Biochemist: A tyrosine on a strand, with an arginine two positions along, marks the site on our target, a MarR family winged helix-turn-helix transcriptional regulator from Mycobacteriales.

The target sequence is: MTGSIRNDDALNSLVAPVIELHAEFVQAARVISGPHSLTPAQWQVLGAIVEQPYPVAEIARTIGLGLARQSVQRVADDLVARGWAYWRNNPKHRKAKLLVPTPRGAAAVSDMRRDYHDWALRVGAAIGADQLAEFQHIVETLVAASQDFRADYSAPTDG

The starting nanobody is: QVQLQESGGGLVQAGGSLRLSCAASGRTSSIDIMGWFRKAPGKEREFVAAITLELDKIYYADSVKGRFAFSRDNAKNTVYLQMNSLKPEDTAVYYCVAVEVYEDSSGNWKIKWYWGQGTQVTVSS

In silico complex, binder last:
């Protein structure tokens, strides 16, 4: 028993550090996006469309776990209201509008990507690429395992 | 398939004015946006002003609001940038841009940027 760590104890010890890491990533994103008067969520949505315009449903799918579709719609509407993007009708298809960056929005994303690259190089150097890749795999595995739990927890019970 | 030709740059004293022109030619029917960027030595290219052609909505960078005025002549596919109250900080090469939004043969929407050759604006103190 001495020297053994149970899976529940080991996972529980990660919860607070992971919450702190998420908070730090949000703060770093605010430092990068704030000079442009953009929130991290606005940056995420705007960044998703700079190479290719998309309807909201596709943006939400591309961003994945970051934002719910309803949140993406709200962020997109705000980007349009503030001049970072605009809605373009698609006359060949039904009512699905495309979110398209304005040149102002595209320029802001370009600037933020440069600052993000600098942040990533500096912070990543403390760890190294091999360990960061292993950490990514661990995180993806934990997310998937927790999603499986939630699906089972919510599933209808057999009669 | 879109060519952009700028003109109107030059040397001017601080407080002065210049008017830039940009004429678009070629296949211009799918152009969504026309606008202006600038690049000063030692700085990244920065947004100046643009118009969404269908909505006729004009956007300006904060650094030029109230001093620069964007306009267009639809009959000639030409946009203009009237630059007033010029400052030495406005010294740069000014580029016209056009943005095409189109659907490719696979049904995917794409964005294509077209850039002019640039026109030098120099504001002396």
């Amino acid at each position: 028993m001495t020297g053994s760590i149970r899976n529940d104890d080991a996972l529980n010890s990660l919860v607070a550090p992971v919450i702190e890491l998420h908070a730090e990533f949000v703060q770093a994103a605010r430092v990068i996006s704030g000079p442009h008067s953009l929130t991290p969520a606005q940056w995420q949505v705007l960044g998703a469309i700079v190479e290719q315009p998309y309807p909201v449903a596709e943006i939400a799918r591309t961003i994945g776990l970051g934002l719910a579709r309803q949140s993406v719609q709200r962020v997109a509407d705000d980007l349009v209201a503030r001049g970072w993007a605009y809605w373009r009708n698609n006359p060949k298809h039904r009512k699905a509008k495309l979110l398209v960056p304005t040149p102002r929005g595209a320029a802001a994303v370009s600037d933020m990507r440069r600052d993000y690259h600098d942040w990533a190089l500096r912070v990543g150097a403390a760890i190294g690429a091999d360990q960061l890749a292993e950490f990514q795999h661990i995180v993806e595995t934990l997310v998937a395992a927790s999603q499986d739990f939630r699906a089972d927890y919510s599933a209808p019970t057999d009669g | 398939q879109v060519q952009l030709q700028e003109s109107g740059g030059g040397l001017v004293q601080a407080g002065g004015s210049l008017r830039l022109s940009c004429a678009a030619s070629g296949r211009t029917s799918s152009i969504d946006i026309m606008g202006w960027f600038r690049k000063a030595p030692g700085k990244e290219r920065e947004f100046v002003a643009a118009i969404t052609l269908e909505l006729d909505k004009i956007y300006y960078a904060d650094s030029v609001k109230g001093r620069f005025a964007f306009s267009r002549d639809n009959a000639k596919n030409t946009v203009y940038l009237q630059m007033n109250s010029l400052k030495p900080e406005d010294t740069a090469v000014y580029y016209c841009v056009a943005v095409e939004v189109y659907e490719d043969s696979s049904g995917n929407w794409k964005i294509k940027w077209y850039w002019g050759q640039g026109t030098q604006v120099t504001v002396s103190s």

Numbering runs sequentially along each chain, with no antibody scheme. How do the two meet?

Structural biologist: That pair, target Y86 and R88, faces the binder's CDR loops, while the target's helix around P103 lies largely against framework residues. Every structure and binding effect we discuss is inferred by computation, and none is measured.

Biochemist: In CDR3, W109 rests against target P53, R88, N90 and L98. What does the swap W109Q do?

Structural biologist: Predicted affinity decreases sharply, and the variant has no reliable placement on the target. Glutamine probably cannot replace the broad ring that spans those residues.

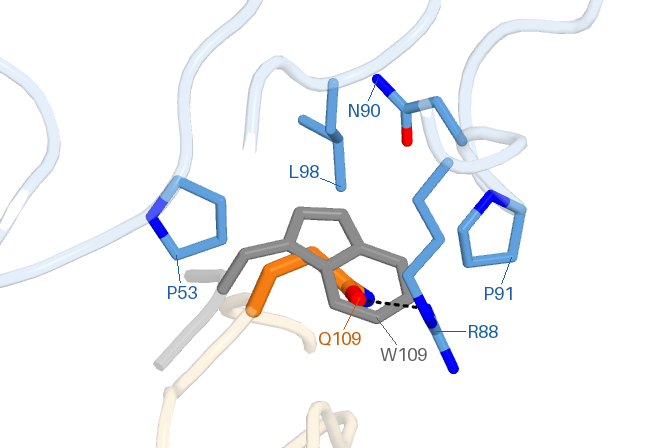
W109Q is shown near target P53, R88, N90 and L98, with the old side chain gray, the new one orange and target residues blue. Only one of the repeated predictions is pictured each time, with dashes for its possible hydrogen bonds; the description keeps to bonds found in a majority of the models.

Biochemist: D32 in CDR1 hydrogen-bonds to target Y86 and forms a salt bridge with R88. What about D32N?

Structural biologist: There is a large decrease in predicted affinity, with no trustworthy model of the complex. Asparagine keeps the shape but drops the charge, suggesting that the attraction to R88 matters.

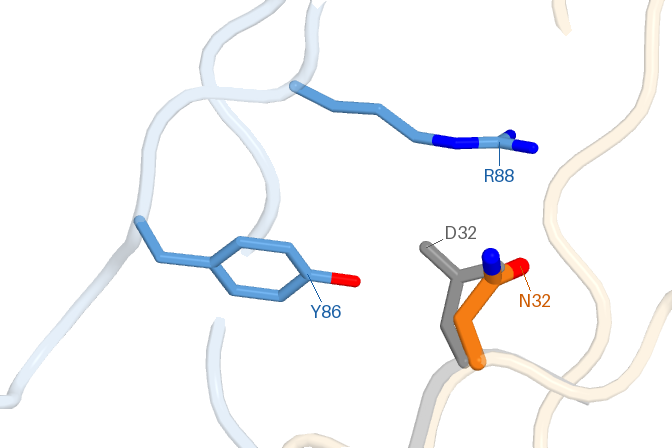
D32N is shown beside target Y86 and R88.

Biochemist: I111 in CDR3 lies against target Q52, P53 and P101. How does I111R fare?

Structural biologist: Predicted affinity decreases steeply, and the binding mode becomes uncertain. A long, charged side chain probably suits the nonpolar proline rings poorly.

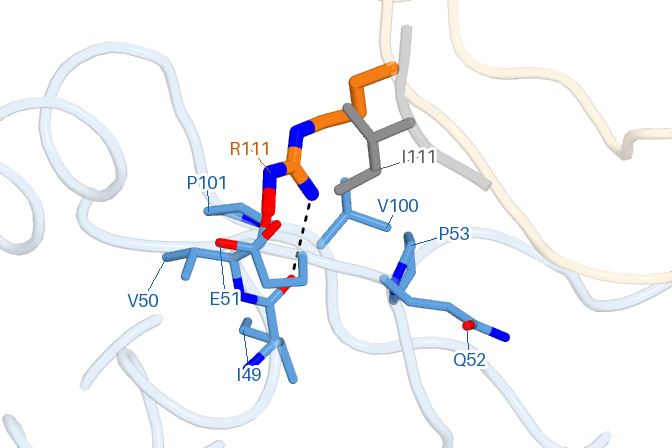
I111R appears with target Q52, P53 and P101.

Biochemist: T52 in CDR2 touches target Y86. What happens with T52G?

Structural biologist: Predicted affinity is about unchanged, so the starting design remains the incumbent, our best so far. Glycine makes no lasting contact, but binder D32 now leans on Y86 and binder I33 on target T102, which may compensate.

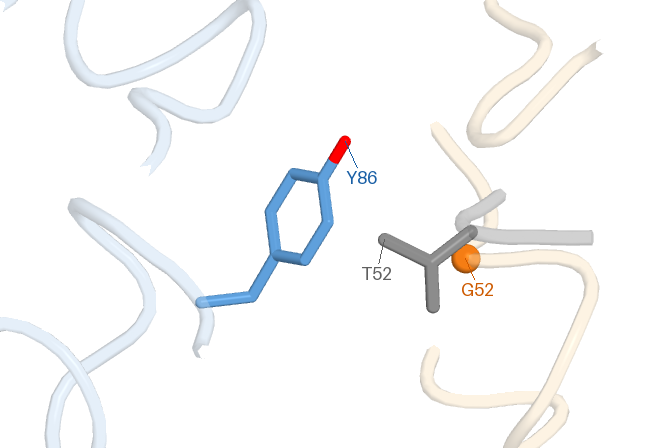
T52G is drawn next to target Y86.

Biochemist: I33 in CDR1 contacts target Y86 and P103, while V99 in CDR3 grazes P103. What of I33V with V99K?

Structural biologist: Together they greatly decrease predicted affinity, and no convincing arrangement emerges. Valine may leave a gap, or lysine may bury a charge near the proline; the effects cannot be separated.

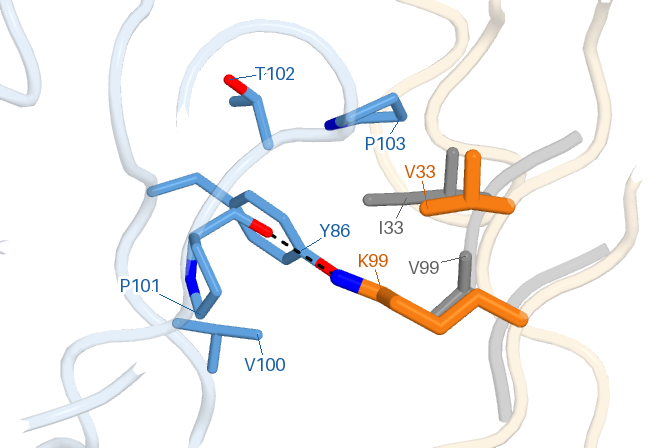
I33V and V99K are shown with target Y86 and P103.

Biochemist: V101 in CDR3 sits against target R88 and hydrogen-bonds to it through the backbone. And V101N?

Structural biologist: Predicted affinity decreases markedly, leaving the binder's position unresolved. Asparagine could make the same backbone bond, so the cost may lie in losing valine's nonpolar surface or its preference for an extended backbone.

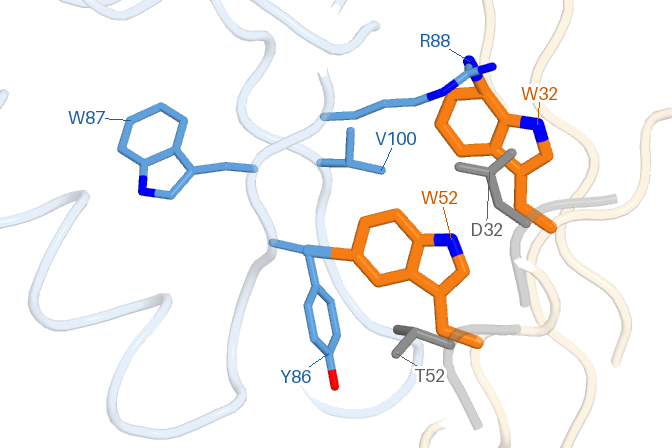
D32W and T52W appear with target Y86 and R88.

Biochemist: Those two tryptophan swaps, D32W and T52W, form a separate variant, which precedes V101N. D32 pairs with target R88, and both old residues contact target Y86. How does it compare with the incumbent?

Structural biologist: It brings a large decrease in predicted affinity and cannot be placed with confidence. Losing the charge could suffice, as D32N suggests, though two bulky rings may also crowd Y86. Neither this pair nor V101N is carried forward.

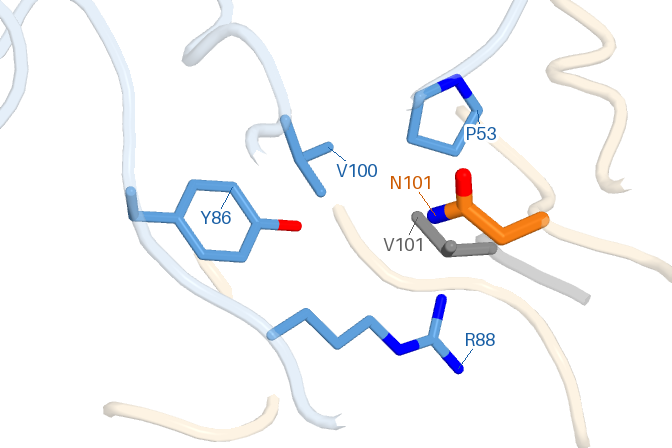
V101N is shown among target P53, Y86, R88 and V100.

Biochemist: I33 touches target Y86 and P103, whereas S105 in CDR3 has no stable partner. What do I33E and S105P do?

Structural biologist: Predicted affinity increases, and both swaps enter the new incumbent. E33 touches the same two residues, and P105 still has no steady contact, so those contacts do not explain the gain. Proline might stiffen the loop, or glutamate might suit the neighbourhood of target R88, but neither swap can be credited alone.

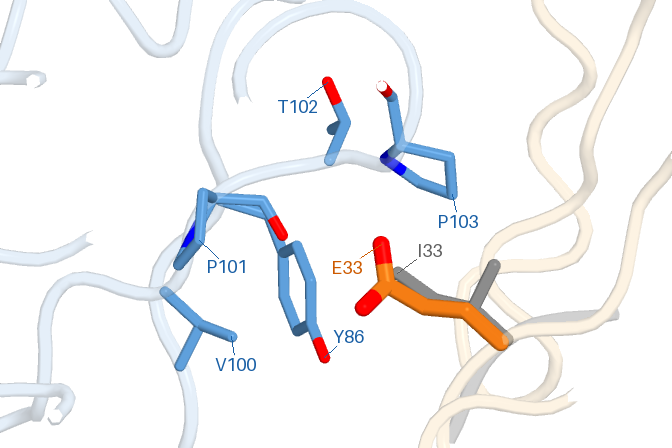
I33E is drawn with target Y86 and P103.

Biochemist: K110 in CDR3 leans on target Q52. What follows from K110G?

Structural biologist: Predicted affinity holds roughly level, and the incumbent stays. Glycine only brushes target P53, so the lysine's contact seems to contribute little.

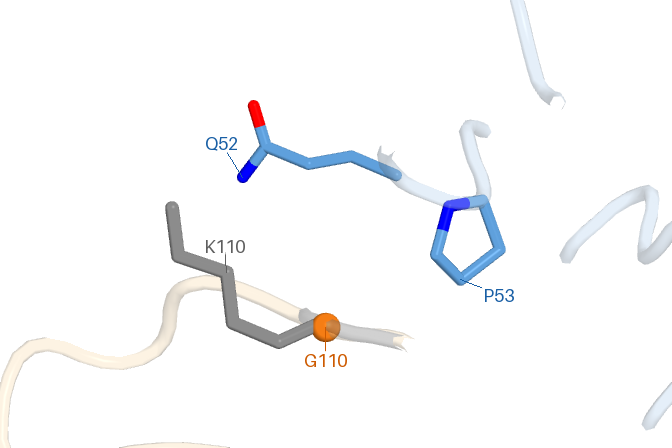
K110G appears beside target Q52 and P53.

Biochemist: G107 in CDR3 has no regular contact. W109 covers target P53, R88, N90 and L98, and now has a backbone hydrogen bond to Q52. How about G107Y with W109I?

Structural biologist: The pair strongly decreases predicted affinity. Y107 reaches target K92, but I109 keeps only P53 and L98. Elsewhere, binder E33 gains target T102 and binder L55 loses target Y86. The missing tryptophan is a plausible cause, although this variant does not isolate it.

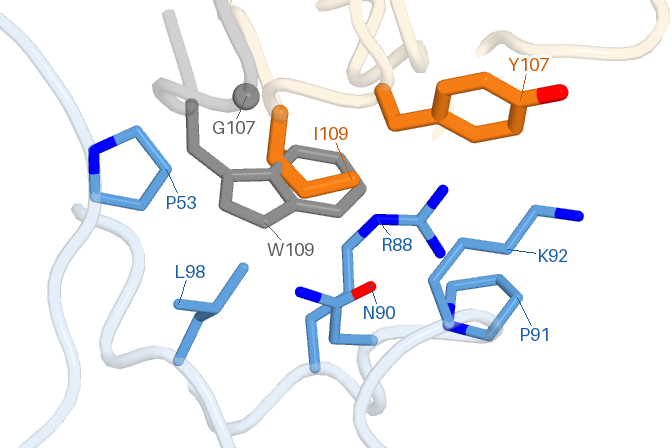
G107Y and W109I are shown with target P53, R88, K92 and L98.

Biochemist: Y59 in CDR2 lies on target G83 and T102, and binder K110 on target Q52. What comes of Y59R plus K110N?

Structural biologist: Predicted affinity decreases a great deal, with no dependable complex to inspect. Since position 110 tolerates glycine, suspicion falls on Y59R, which replaces a ring with a positive charge near target R104. Asparagine could still contribute.

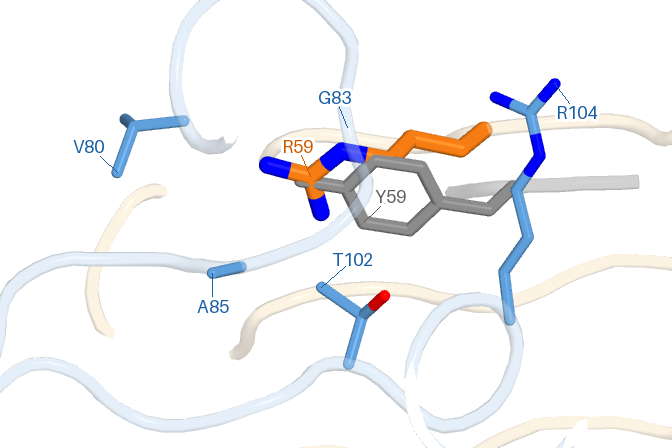
Y59R is drawn near target G83, T102 and R104.

Biochemist: Back at W109, with its ring against target P53, R88, N90 and L98, what does W109V do alone?

Structural biologist: The decrease in predicted affinity is large. Valine keeps P53, L98 and the backbone bond to target Q52, but loses R88 and N90. New hydrogen bonds, from binder G107 to target K92 and binder K110 to Q52, do not make up for it. All the replacements tried here are smaller than tryptophan, which suggests that its reach matters.

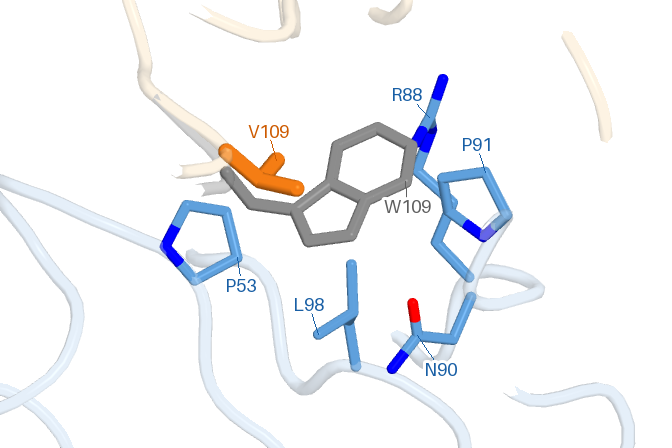
W109V appears with target P53, R88, N90 and L98.

Biochemist: Binder V101 contacts target R88, and binder I111 contacts target Q52, P53 and P101. What about V101Y with I111T?

Structural biologist: Predicted affinity decreases heavily, and the docking is uncertain. Tyrosine may be too large beside R88, while threonine offers the prolines less nonpolar surface. Either could be responsible.

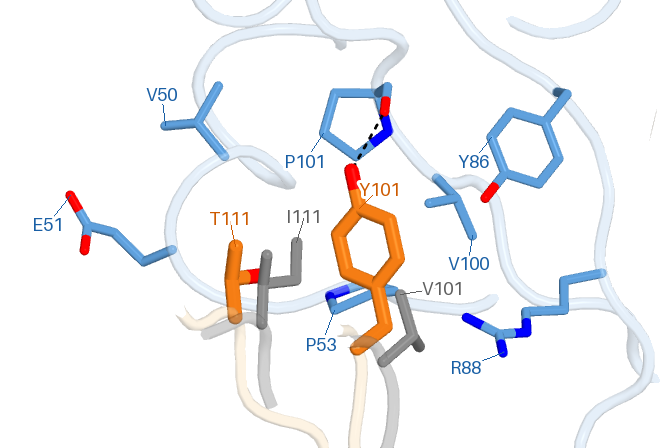
V101Y and I111T are shown with target P53, R88 and P101.

Biochemist: E33 rests on target Y86 and P103, while E103 in CDR3 has no persistent contact in the incumbent. How do E33K and E103Y fare?

Structural biologist: They sharply decrease predicted affinity, and no clear binding geometry remains. Removing two acids and adding a base may be unfavorable opposite target R88 and K92, though each swap's share is unknown.

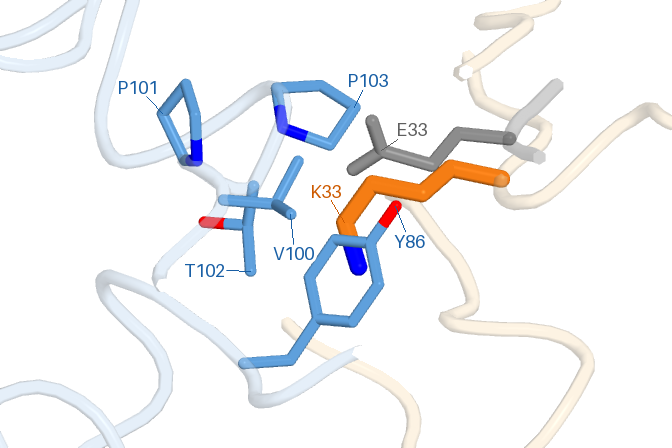
E33K is drawn beside target Y86 and P103.

Biochemist: L55 in CDR2 touches target Y86. What if L55F comes with E103Q, at that same unengaged CDR3 position?

Structural biologist: Predicted affinity decreases substantially. F55 leaves Y86 and only skims target W87, while Q103 just grazes target K92. Lost packing on the tyrosine, weaker attraction to the lysine, or both could account for it.

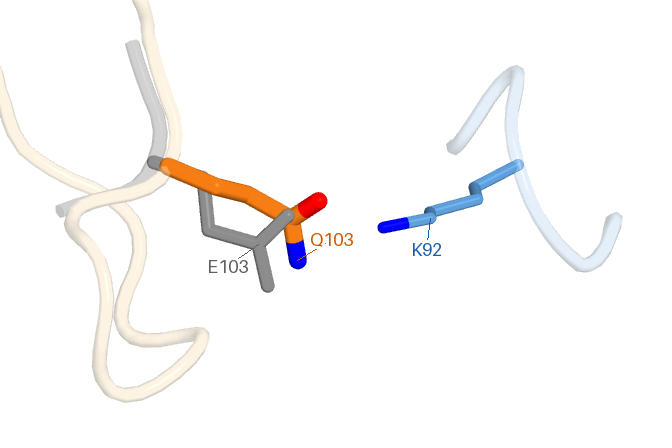
E103Q appears next to target K92.

Biochemist: What does I111N do, where the binder's isoleucine meets target Q52, P53 and P101?

Structural biologist: A steep decrease in predicted affinity follows, without a credible bound structure. Asparagine is neutral and similar in size to isoleucine, so alongside the arginine and threonine variants it points to a need for nonpolar packing.

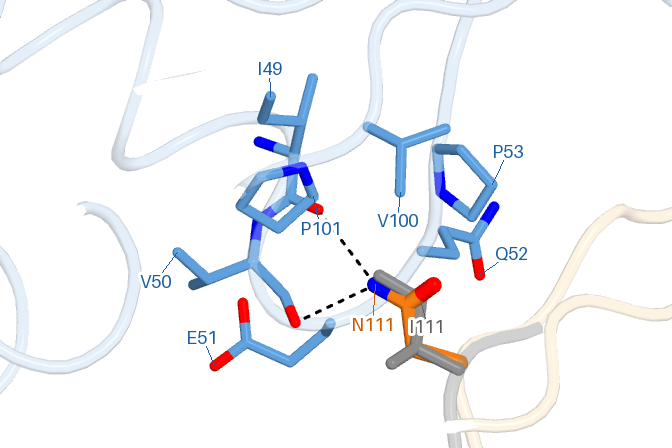
I111N is shown with target Q52, P53 and P101.

Biochemist: Binder T52 sits against target Y86. What is the effect of T52V?

Structural biologist: Predicted affinity increases, and this variant becomes the incumbent. Valine still touches Y86, with a methyl in place of threonine's hydroxyl. Since glycine is tolerated, threonine perhaps adds little net benefit, whereas a fully nonpolar group of the same shape may suit the ring better.

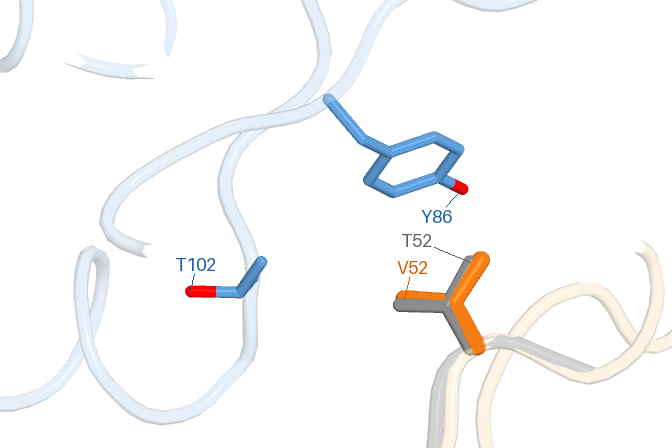
T52V is drawn with target Y86 and T102.

Biochemist: Which design comes out best overall?

Structural biologist: The one carrying I33E, T52V and S105P. Its predicted affinity is far above that of the start, and its modelled interface is moderately confident.

Its sequence is: QVQLQESGGGLVQAGGSLRLSCAASGRTSSIDEMGWFRKAPGKEREFVAAIVLELDKIYYADSVKGRFAFSRDNAKNTVYLQMNSLKPEDTAVYYCVAVEVYEDPSGNWKIKWYWGQGTQVTVSS

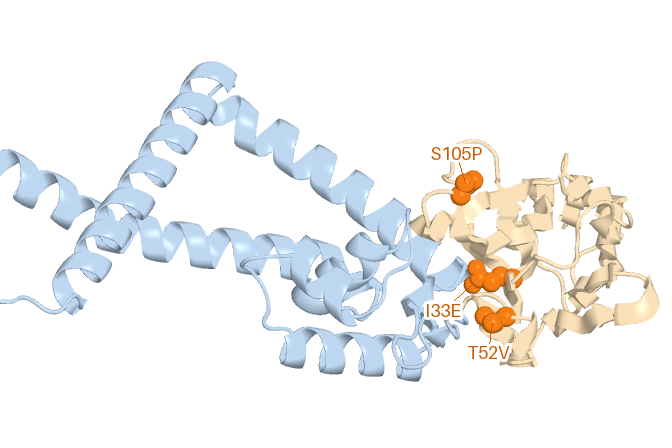
The final complex is shown with the target pale blue, the binder pale orange and the side chains that differ from the start as orange spheres.

Biochemist: So what does this target want from a binder?

Structural biologist: The predictions favor tryptophan at binder position 109, spanning target P53, R88 and L98, and branched nonpolar residues at 111 against target P53 and P101, at 101 against R88, and at 52 against target Y86. They also favor an acid at 32 to pair with R88. Binder E33 and P105 are supported only as a pair.

In the final model, binder E44 and E103 form salt bridges with target R114 and K92 respectively, and binder F37, F47, A50 and W113 surround target P103, though none is tested alone. Binder L55 and Y59 look worth keeping, while position 110 tolerates glycine. The predictions argue against shrinking 109, neutralizing 32, or putting polar side chains at 101 or 111 and, less certainly, against adding bulk or positive charge around target Y86 and R88.